# A nanobody against a Microbotryum ABM domain-containing protein

Target, an ABM domain-containing protein from Microbotryum: MAMPHPSYNEPFIQLALLTVKEGQGDLAQPLLSKVRQCAESDQEPRCLTFRTSRGSKEDGKGDEFTVYEEYASREALTVHRGLDAFLALANSGLIIKKELILGNEFK

Starting nanobody: QVQLVESGGGLVQPGGSLRLSCAASRSLLSMYIVGWYRQAPGKERESVASHFSDGLKIYADSVKGRFTISRDNAKNTVYLQMNSLKPEDTAVYYCTTLLPGGPGFSWGQGTQVTVSS

Backbone model:
């Protein structure tokens, strides 16, 4: 399958908007924290940035998460998606909506 | 499937200590995450402590420094040591786990902790 996205060797940004089952944000957060820990570790030397945020509970957004990710190449994202931390979150049954926006950083 | 049985709850005075146990029907080595959650009457269920298979531990801010999650792989048991207990710690405590690639979280039946004078 061909991907319509940036070339294999060029850095890119992925913004992930995740909605979790109502009332289950507290189950999702430690799983996402682990994904971040692994992304910032020697397991993913080509993951350049991985930032996580959770919506405000006071605004009723405690089940919504945003992840800002930067990878050196498409292969780095493929590695990320194959790791136990990613798969545990993906297969947890918690995520009910996922929107991914791919792009490039600008200055 | 994993069956989880909590024990060790009870009535304790403020400032006291309790240790909760969670016996698992499968090896703890096969579990990606084990955790403790609690629910007080009329409140949402909230995270207390999580223990990942590689040793990472995560605590809620409200219990940091007072509670310690640990595990004994030989006994297939997860523990929650609760020190300096406060009335606001009163809740039913549940243990939960997620297997790698599994069908979702498994939960125990819960154990009551009551902190009262």
């Amino acid at each position: 399958m061909a991907m319509p996205h940036p070339s294999y060797n060029e850095p890119f940004i992925q913004l992930a908007l995740l909605t979790v089952k109502e009332g289950q944000g507290d189950l999702a957060q430690p799983l996402l924290s682990k994904v971040r820990q692994c992304a910032e570790s020697d397991q993913e030397p080509r993951c350049l940035t991985f930032r996580t945020s959770r919506g405000s509970k006071e605004d009723g957004k405690g089940d919504e998460f945003t992840v800002y990710e930067e990878y050196a190449s498409r292969e780095a994202l493929t590695v990320h998606r194959g790791l136990d931390a990613f798969l545990a979150l993906a297969n947890s049954g918690l995520i009910i909506k996922k929107e991914l926006i791919l792009g490039n950083e600008f200055k | 499937q994993v069956q989880l049985v909590e024990s060790g709850g009870g009535l304790v005075q403020p400032g006291g200590s309790l240790r909760l146990s969670c016996a698992a029907s499968r090896s703890l080595l096969s579990m990606y995450i084990v955790g403790w959650y609690r629910q007080a009457p009329g409140k949402e269920r909230e995270s207390v402590a999580s223990h990942f298979s590689d040793g990472l531990k995560i605590y809620a801010d409200s219990v940091k420094g007072r509670f310690t999650i640990s595990r004994d792989n030989a006994k297939n048991t997860v523990y929650l040591q609760m020190n300096s207990l406060k009335p606001e710690d009163t809740a039913v405590y549940y243990c939960t786990t997620l297997l790698p690639g599994g069908p979702g979280f498994s939960w125990g039946q819960g154990t009551q902790v009551t902190v009262s004078s």

The site was mostly helical. It comprised target residues D26, L27, P30, L31, S33, K34, Q37, D84, A85, A88 and N91, with the loop residues S92, G93 and L94. Numbering runs sequentially along each chain, without an antibody scheme.

The nanobody's framework residues Y37 and S47 hydrogen-bonded to target D26, while W107 lay against L27. CDR1 reached L31 and A88, CDR2 ran from P30 to Q37, and CDR3 covered L27, L31 and L94.

All structures and binding outcomes here were computed, and none was measured. Each candidate carried mutations in the nanobody and was compared with the running best, initially the starting design.

## F52I and F105L

Predicted binding was greatly reduced by F52I with F105L. In CDR2, F52 had rested on target P30, L31 and K34, while F105 in CDR3 covered L27, L31 and L94. Both replacements kept hydrophobicity but gave up a broad aromatic face, and no reliable pose emerged.

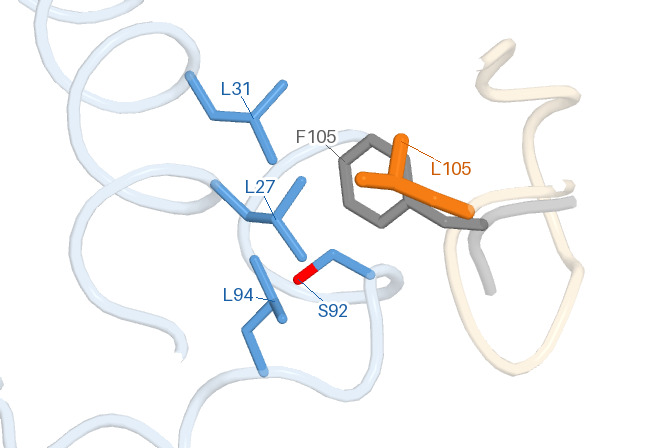
F105L overlaid on the earlier pose near L27, L31 and L94, with the old side chain gray, the new one orange and target residues blue. Only one of the repeated predictions is pictured each time, with dashes for its possible hydrogen bonds; the text counts only contacts that most of the models share.

## F105W

F105W was predicted to be tolerated, with binding about unchanged. The larger indole met the same three target leucines, although nanobody I58 lost contact with P30. The patch apparently had room for either ring system. The starting design remained the running best.

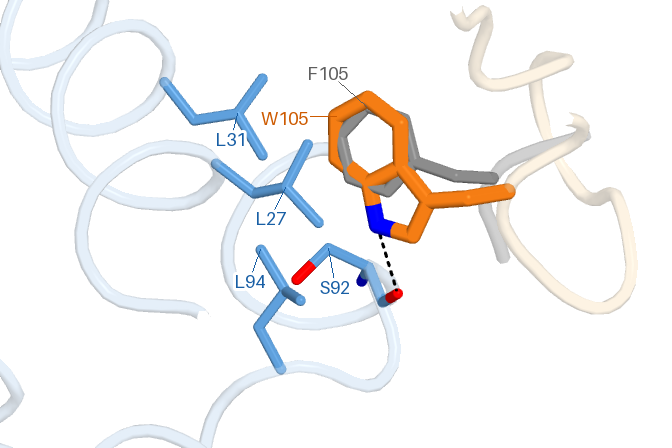
F105W beside target L27, L31, S92 and L94.

## S50Y and G101R

The candidate with S50Y and G101R was expected to be a much weaker binder. S50 in CDR2 had only grazed target P30, and G101 in CDR3 had no consistent contact. The new pose was uncertain, so crowding by tyrosine and loss of glycine's flexibility both remained possible causes.

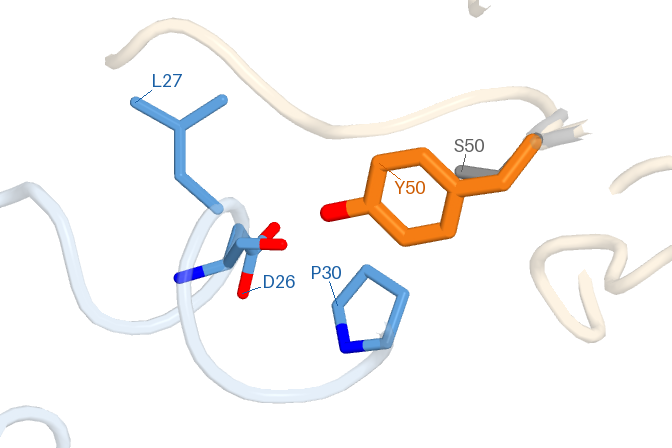
S50Y overlaid on the earlier pose near target D26, L27 and P30.

## F52W and L98N

Together, F52W and L98N were predicted to be highly damaging. Both original residues had leaned on target L31. One mutation added bulk there and the other brought a polar amide to a hydrophobic surface, so either might explain the lack of a dependable pose.

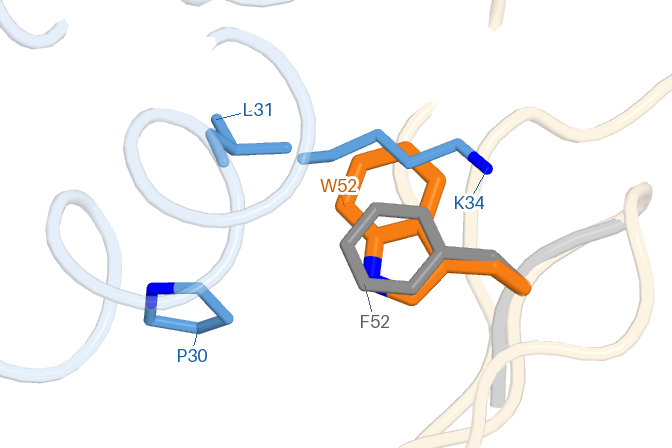
F52W overlaid on the earlier pose near target P30, L31 and K34.

## Y32E

Y32E sharply reduced predicted binding. The CDR1 tyrosine had lain against target L31 and A88, whereas the glutamate variant had no convincing placement. A negative charge probably suited neither these nonpolar residues nor the nearby D84.

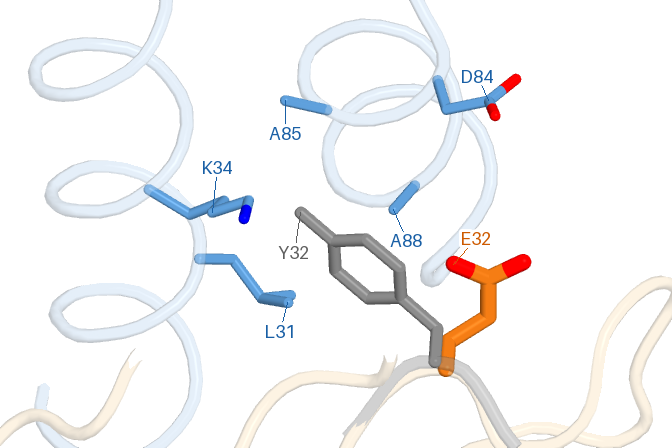
Y32E near target L31, D84 and A88.

## G102Y and F105Y

With G102Y and F105Y, the nanobody was expected to be a weaker binder, and its pose was unresolved. G102 had merely brushed target N91, while F105 sat among leucines. Bulk in place of glycine, or a hydroxyl on that hydrophobic patch, could have been responsible.

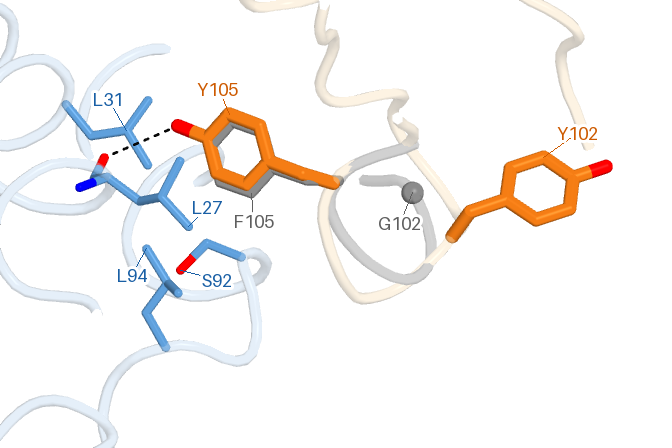
F105Y and G102Y with target L27, L31, S92 and L94.

## G102S and P103S

Predicted binding was improved by G102S with P103S. Like the glycine, S102 only skimmed target N91, while S103 lightly touched N91, S92 and G93, where proline had made no lasting contact. Nanobody L56 also gained packing against K34. These modest changes did not fully explain the gain, though the serines may have let CDR3 settle differently. Both were carried forward in the new running best.

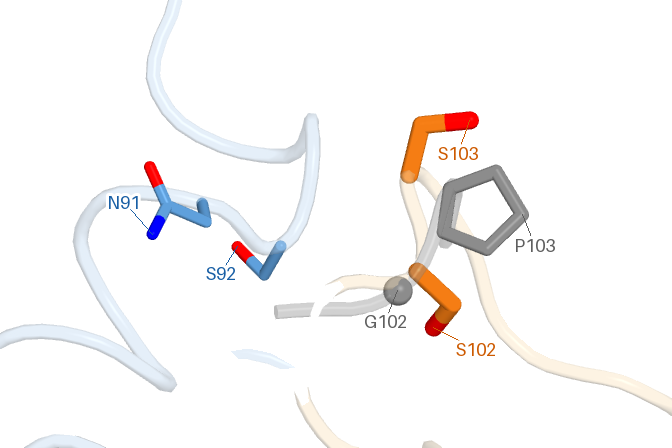
P103S and G102S near target N91 and S92.

## F52N and L56I

The combination of F52N and L56I was predicted to be severely damaging. Asparagine removed the ring from target P30, L31 and K34, while isoleucine moved the branch point of the side chain lying on K34 and Q37. No credible pose remained to separate their effects.

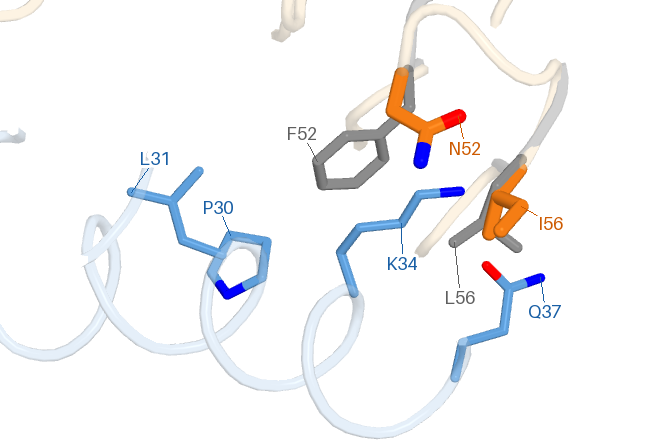
F52N and L56I overlaid on the earlier pose near target P30, L31, K34 and Q37.

## Y32L and L56I

Pairing Y32L with L56I gave what was expected to be a far weaker binder, without a settled pose. Y32 had by then spanned target L31, D84 and A88, a reach that leucine might not match. The altered shape at position 56, against K34 and Q37, could also have contributed.

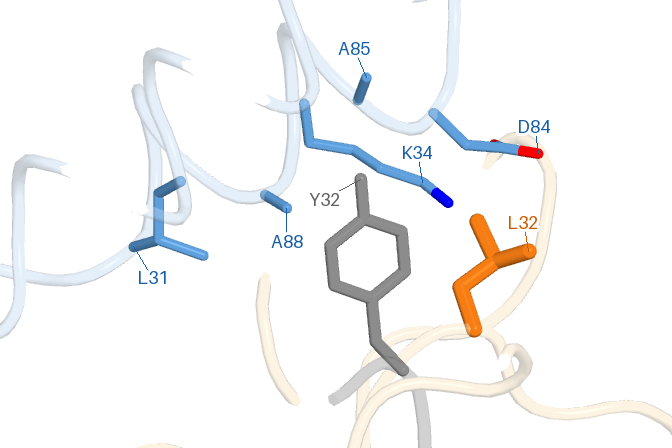
Y32L near target L31, D84 and A88.

## D54E

Predicted binding was greatly reduced by D54E. The CDR2 aspartate had formed a salt bridge with target K34. Glutamate kept the charge and added just one methylene, yet could not be docked reliably. This suggested that side-chain length or local loop geometry mattered as well as charge.

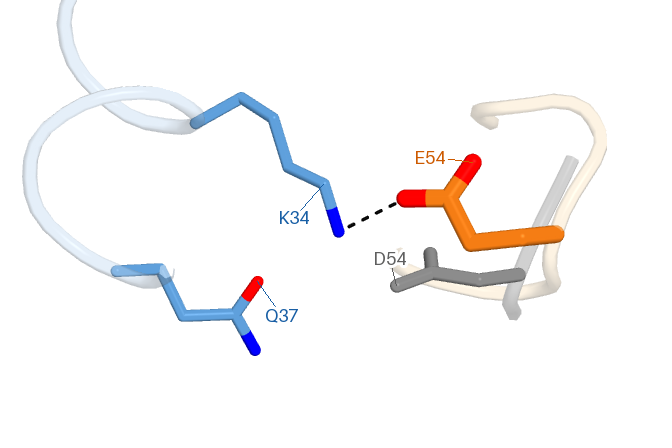
D54E beside target K34 and Q37.

## F52W

On its own, F52W was predicted to be very damaging. Phenylalanine had fitted against target P30, L31 and K34, but tryptophan yielded no trustworthy pose. Aromatic character was apparently insufficient, and the site seemed to select for a particular size and shape.

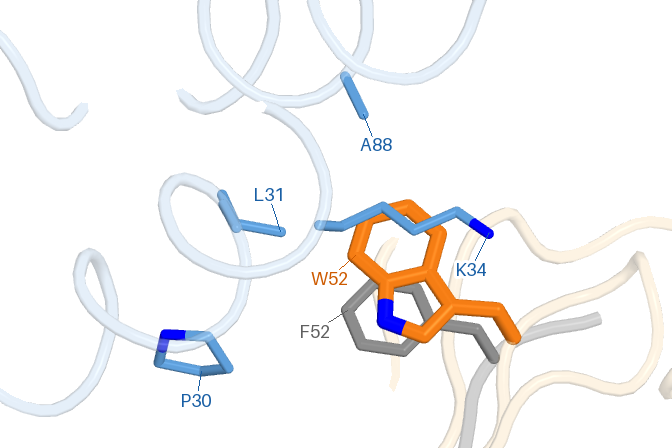
F52W near target P30, L31 and K34.

## L56F

L56F was predicted to be advantageous. The phenylalanine kept leucine's partners, target K34 and Q37. Although both end in polar groups, their methylene stems offer a nonpolar surface, which a flat ring may have covered better. F56 joined the two serines in the running best.

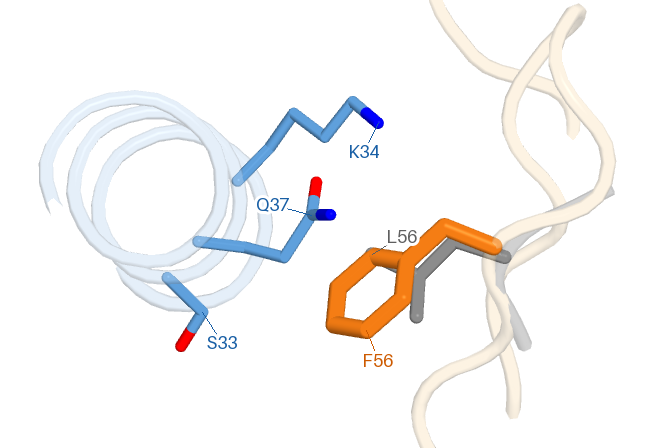
L56F beside target S33, K34 and Q37.

## F52T and I58L

The candidate carrying F52T and I58L was expected to be a much weaker binder. Both original residues had pressed on target P30, with F52 also meeting K34. Shrinking one and reshaping the other plausibly disrupted that shared packing, though the model gave no firm pose.

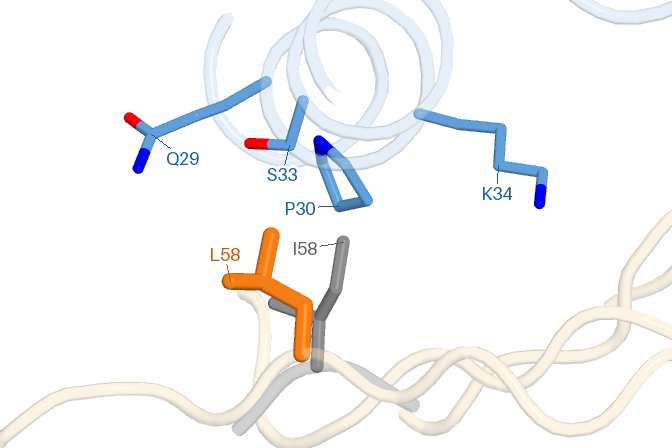
I58L overlaid on the earlier pose near target P30, S33 and K34.

## F52I

F52I alone reduced predicted binding steeply and left the pose in doubt. Isoleucine is hydrophobic, but its branched shape probably could not reproduce the ring's fit against target P30 and K34. Thus both a smaller and a larger side chain had fared poorly here as single mutations.

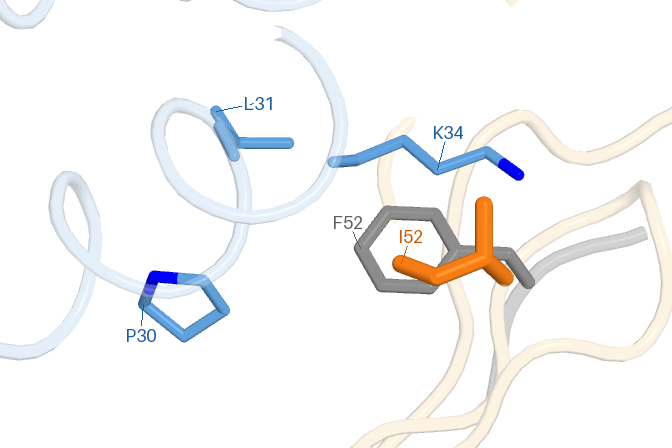
F52I overlaid on the earlier pose near target P30, L31 and K34.

## F52Y and L98V

F52Y with L98V was predicted to be strongly damaging. Tyrosine added a hydroxyl to the ring lying on target P30 and K34, while valine shortened a CDR3 side chain that had reached L31, A88 and S92. With no secure pose, neither could be singled out.

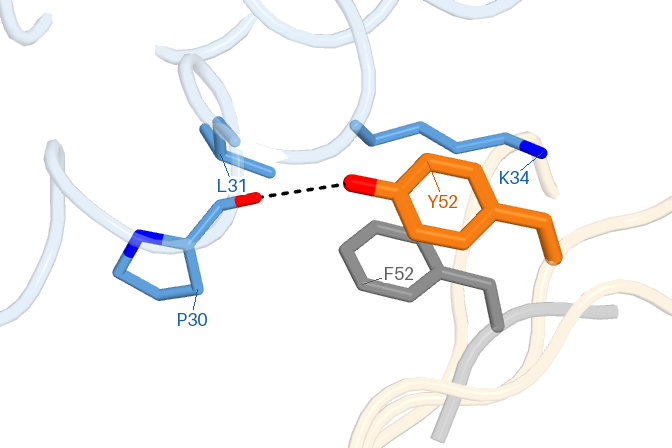
F52Y near target P30, L31 and K34.

## F52K and S102N

Predicted binding was much reduced with F52K and S102N, and the placement was unreliable. Lysine replaced the ring on target P30 and K34, possibly setting one positive charge against another. S102 had scarcely touched N91, so the contacts said little about the asparagine.

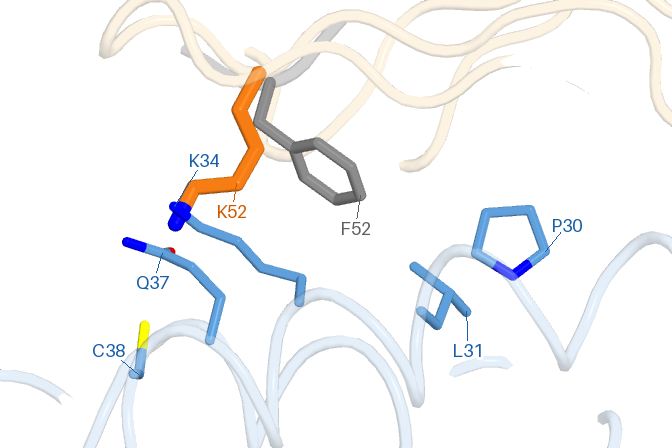
F52K overlaid on the earlier pose near target P30, L31, K34 and Q37.

## Y32V and F56R

Y32V and F56R produced a candidate expected to be a far weaker binder, with no well-defined pose. Valine was probably too short to cover target D84 and A88 as tyrosine had. Arginine replaced the ring on K34 and Q37 with a charge that K34 might repel.

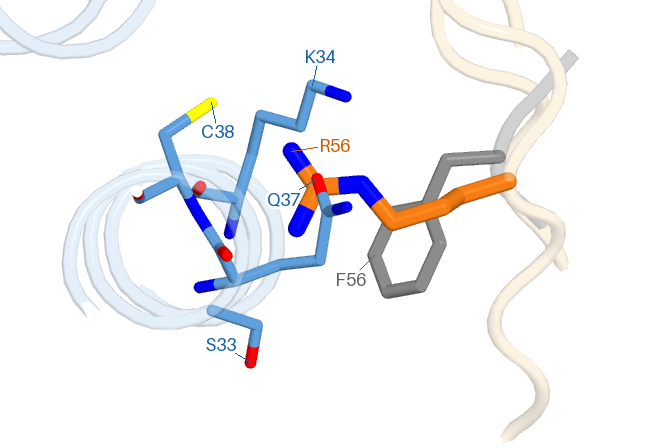
F56R overlaid on the earlier pose near target S33, K34 and Q37.

## I33Y and F105W

Predicted binding was improved by I33Y with F105W. In CDR1, Y33 kept isoleucine's contact with target L31 and extended to P30. W105 still covered L27, L31 and L94 and added a hydrogen bond to the S92 backbone, something a phenyl ring cannot provide. Nanobody F52 also regained contact with L31.

F105W alone had been about neutral in the starting design, hinting at a role for Y33, but the background had changed and I33Y was never isolated. Both mutations entered the running best.

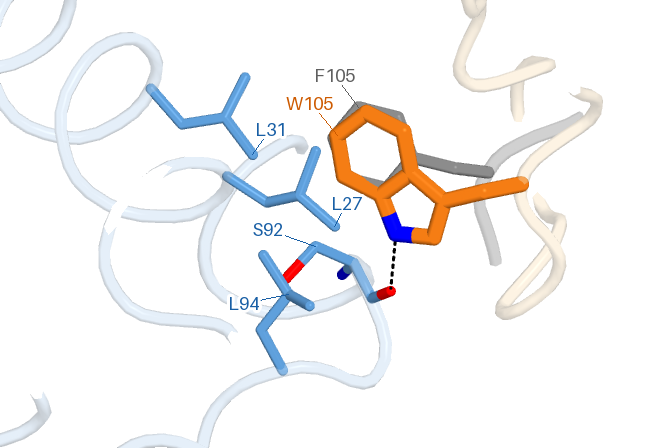
F105W beside target L27, L31, S92 and L94.

## S50Y and F52Y

S50Y with F52Y was predicted to be highly damaging. S50 had made only glancing contact with target P30, while F52 lay on P30, L31 and K34. Two tyrosines may have overfilled this region, but no dependable pose showed how.

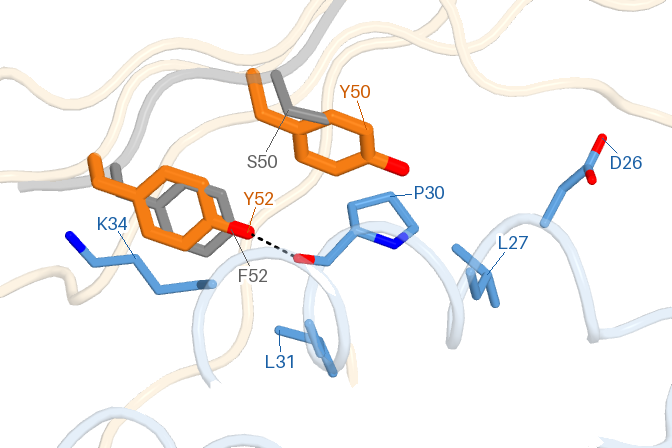
F52Y and S50Y near target D26, L27, P30, L31 and K34.

## The final design and the target's preferences

The best design overall carried I33Y, L56F, G102S, P103S and F105W. It was expected to be a much stronger binder than the starting nanobody, and its interface was predicted with confidence.

Final nanobody: QVQLVESGGGLVQPGGSLRLSCAASRSLLSMYYVGWYRQAPGKERESVASHFSDGFKIYADSVKGRFTISRDNAKNTVYLQMNSLKPEDTAVYYCTTLLPGSSGWSWGQGTQVTVSS

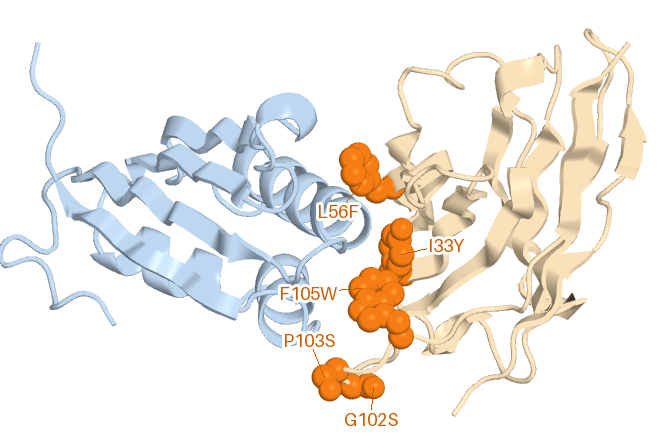
The final complex, with the target pale blue, the nanobody pale orange and the side chains that differ from the start as orange spheres.

The predictions favored aromatic cover for the target's L27, P30 and L31, supplied by nanobody Y33, F52 and W105, with W105 also reaching L94 and the S92 backbone. Position 52 appeared to need phenylalanine, since every candidate replacing it fared far worse. Target K34 was best served by the short acidic D54 and by F56, which also lay along Q37.

Around this core, the predictions favored keeping Y32 on target A88 and placing small serines at 102 and 103. I58 on P30 and L98 on S92 also persisted, though neither was changed alone. Framework Y37, S47 and W107 held the D26 and L27 end and went untested.

The clearest changes to avoid were isoleucine or tryptophan at 52 and glutamate at 32 or 54. Paired mutations also argued, less decisively, against bulk at 50, smaller side chains at 32 or 98, and positive charge near target K34.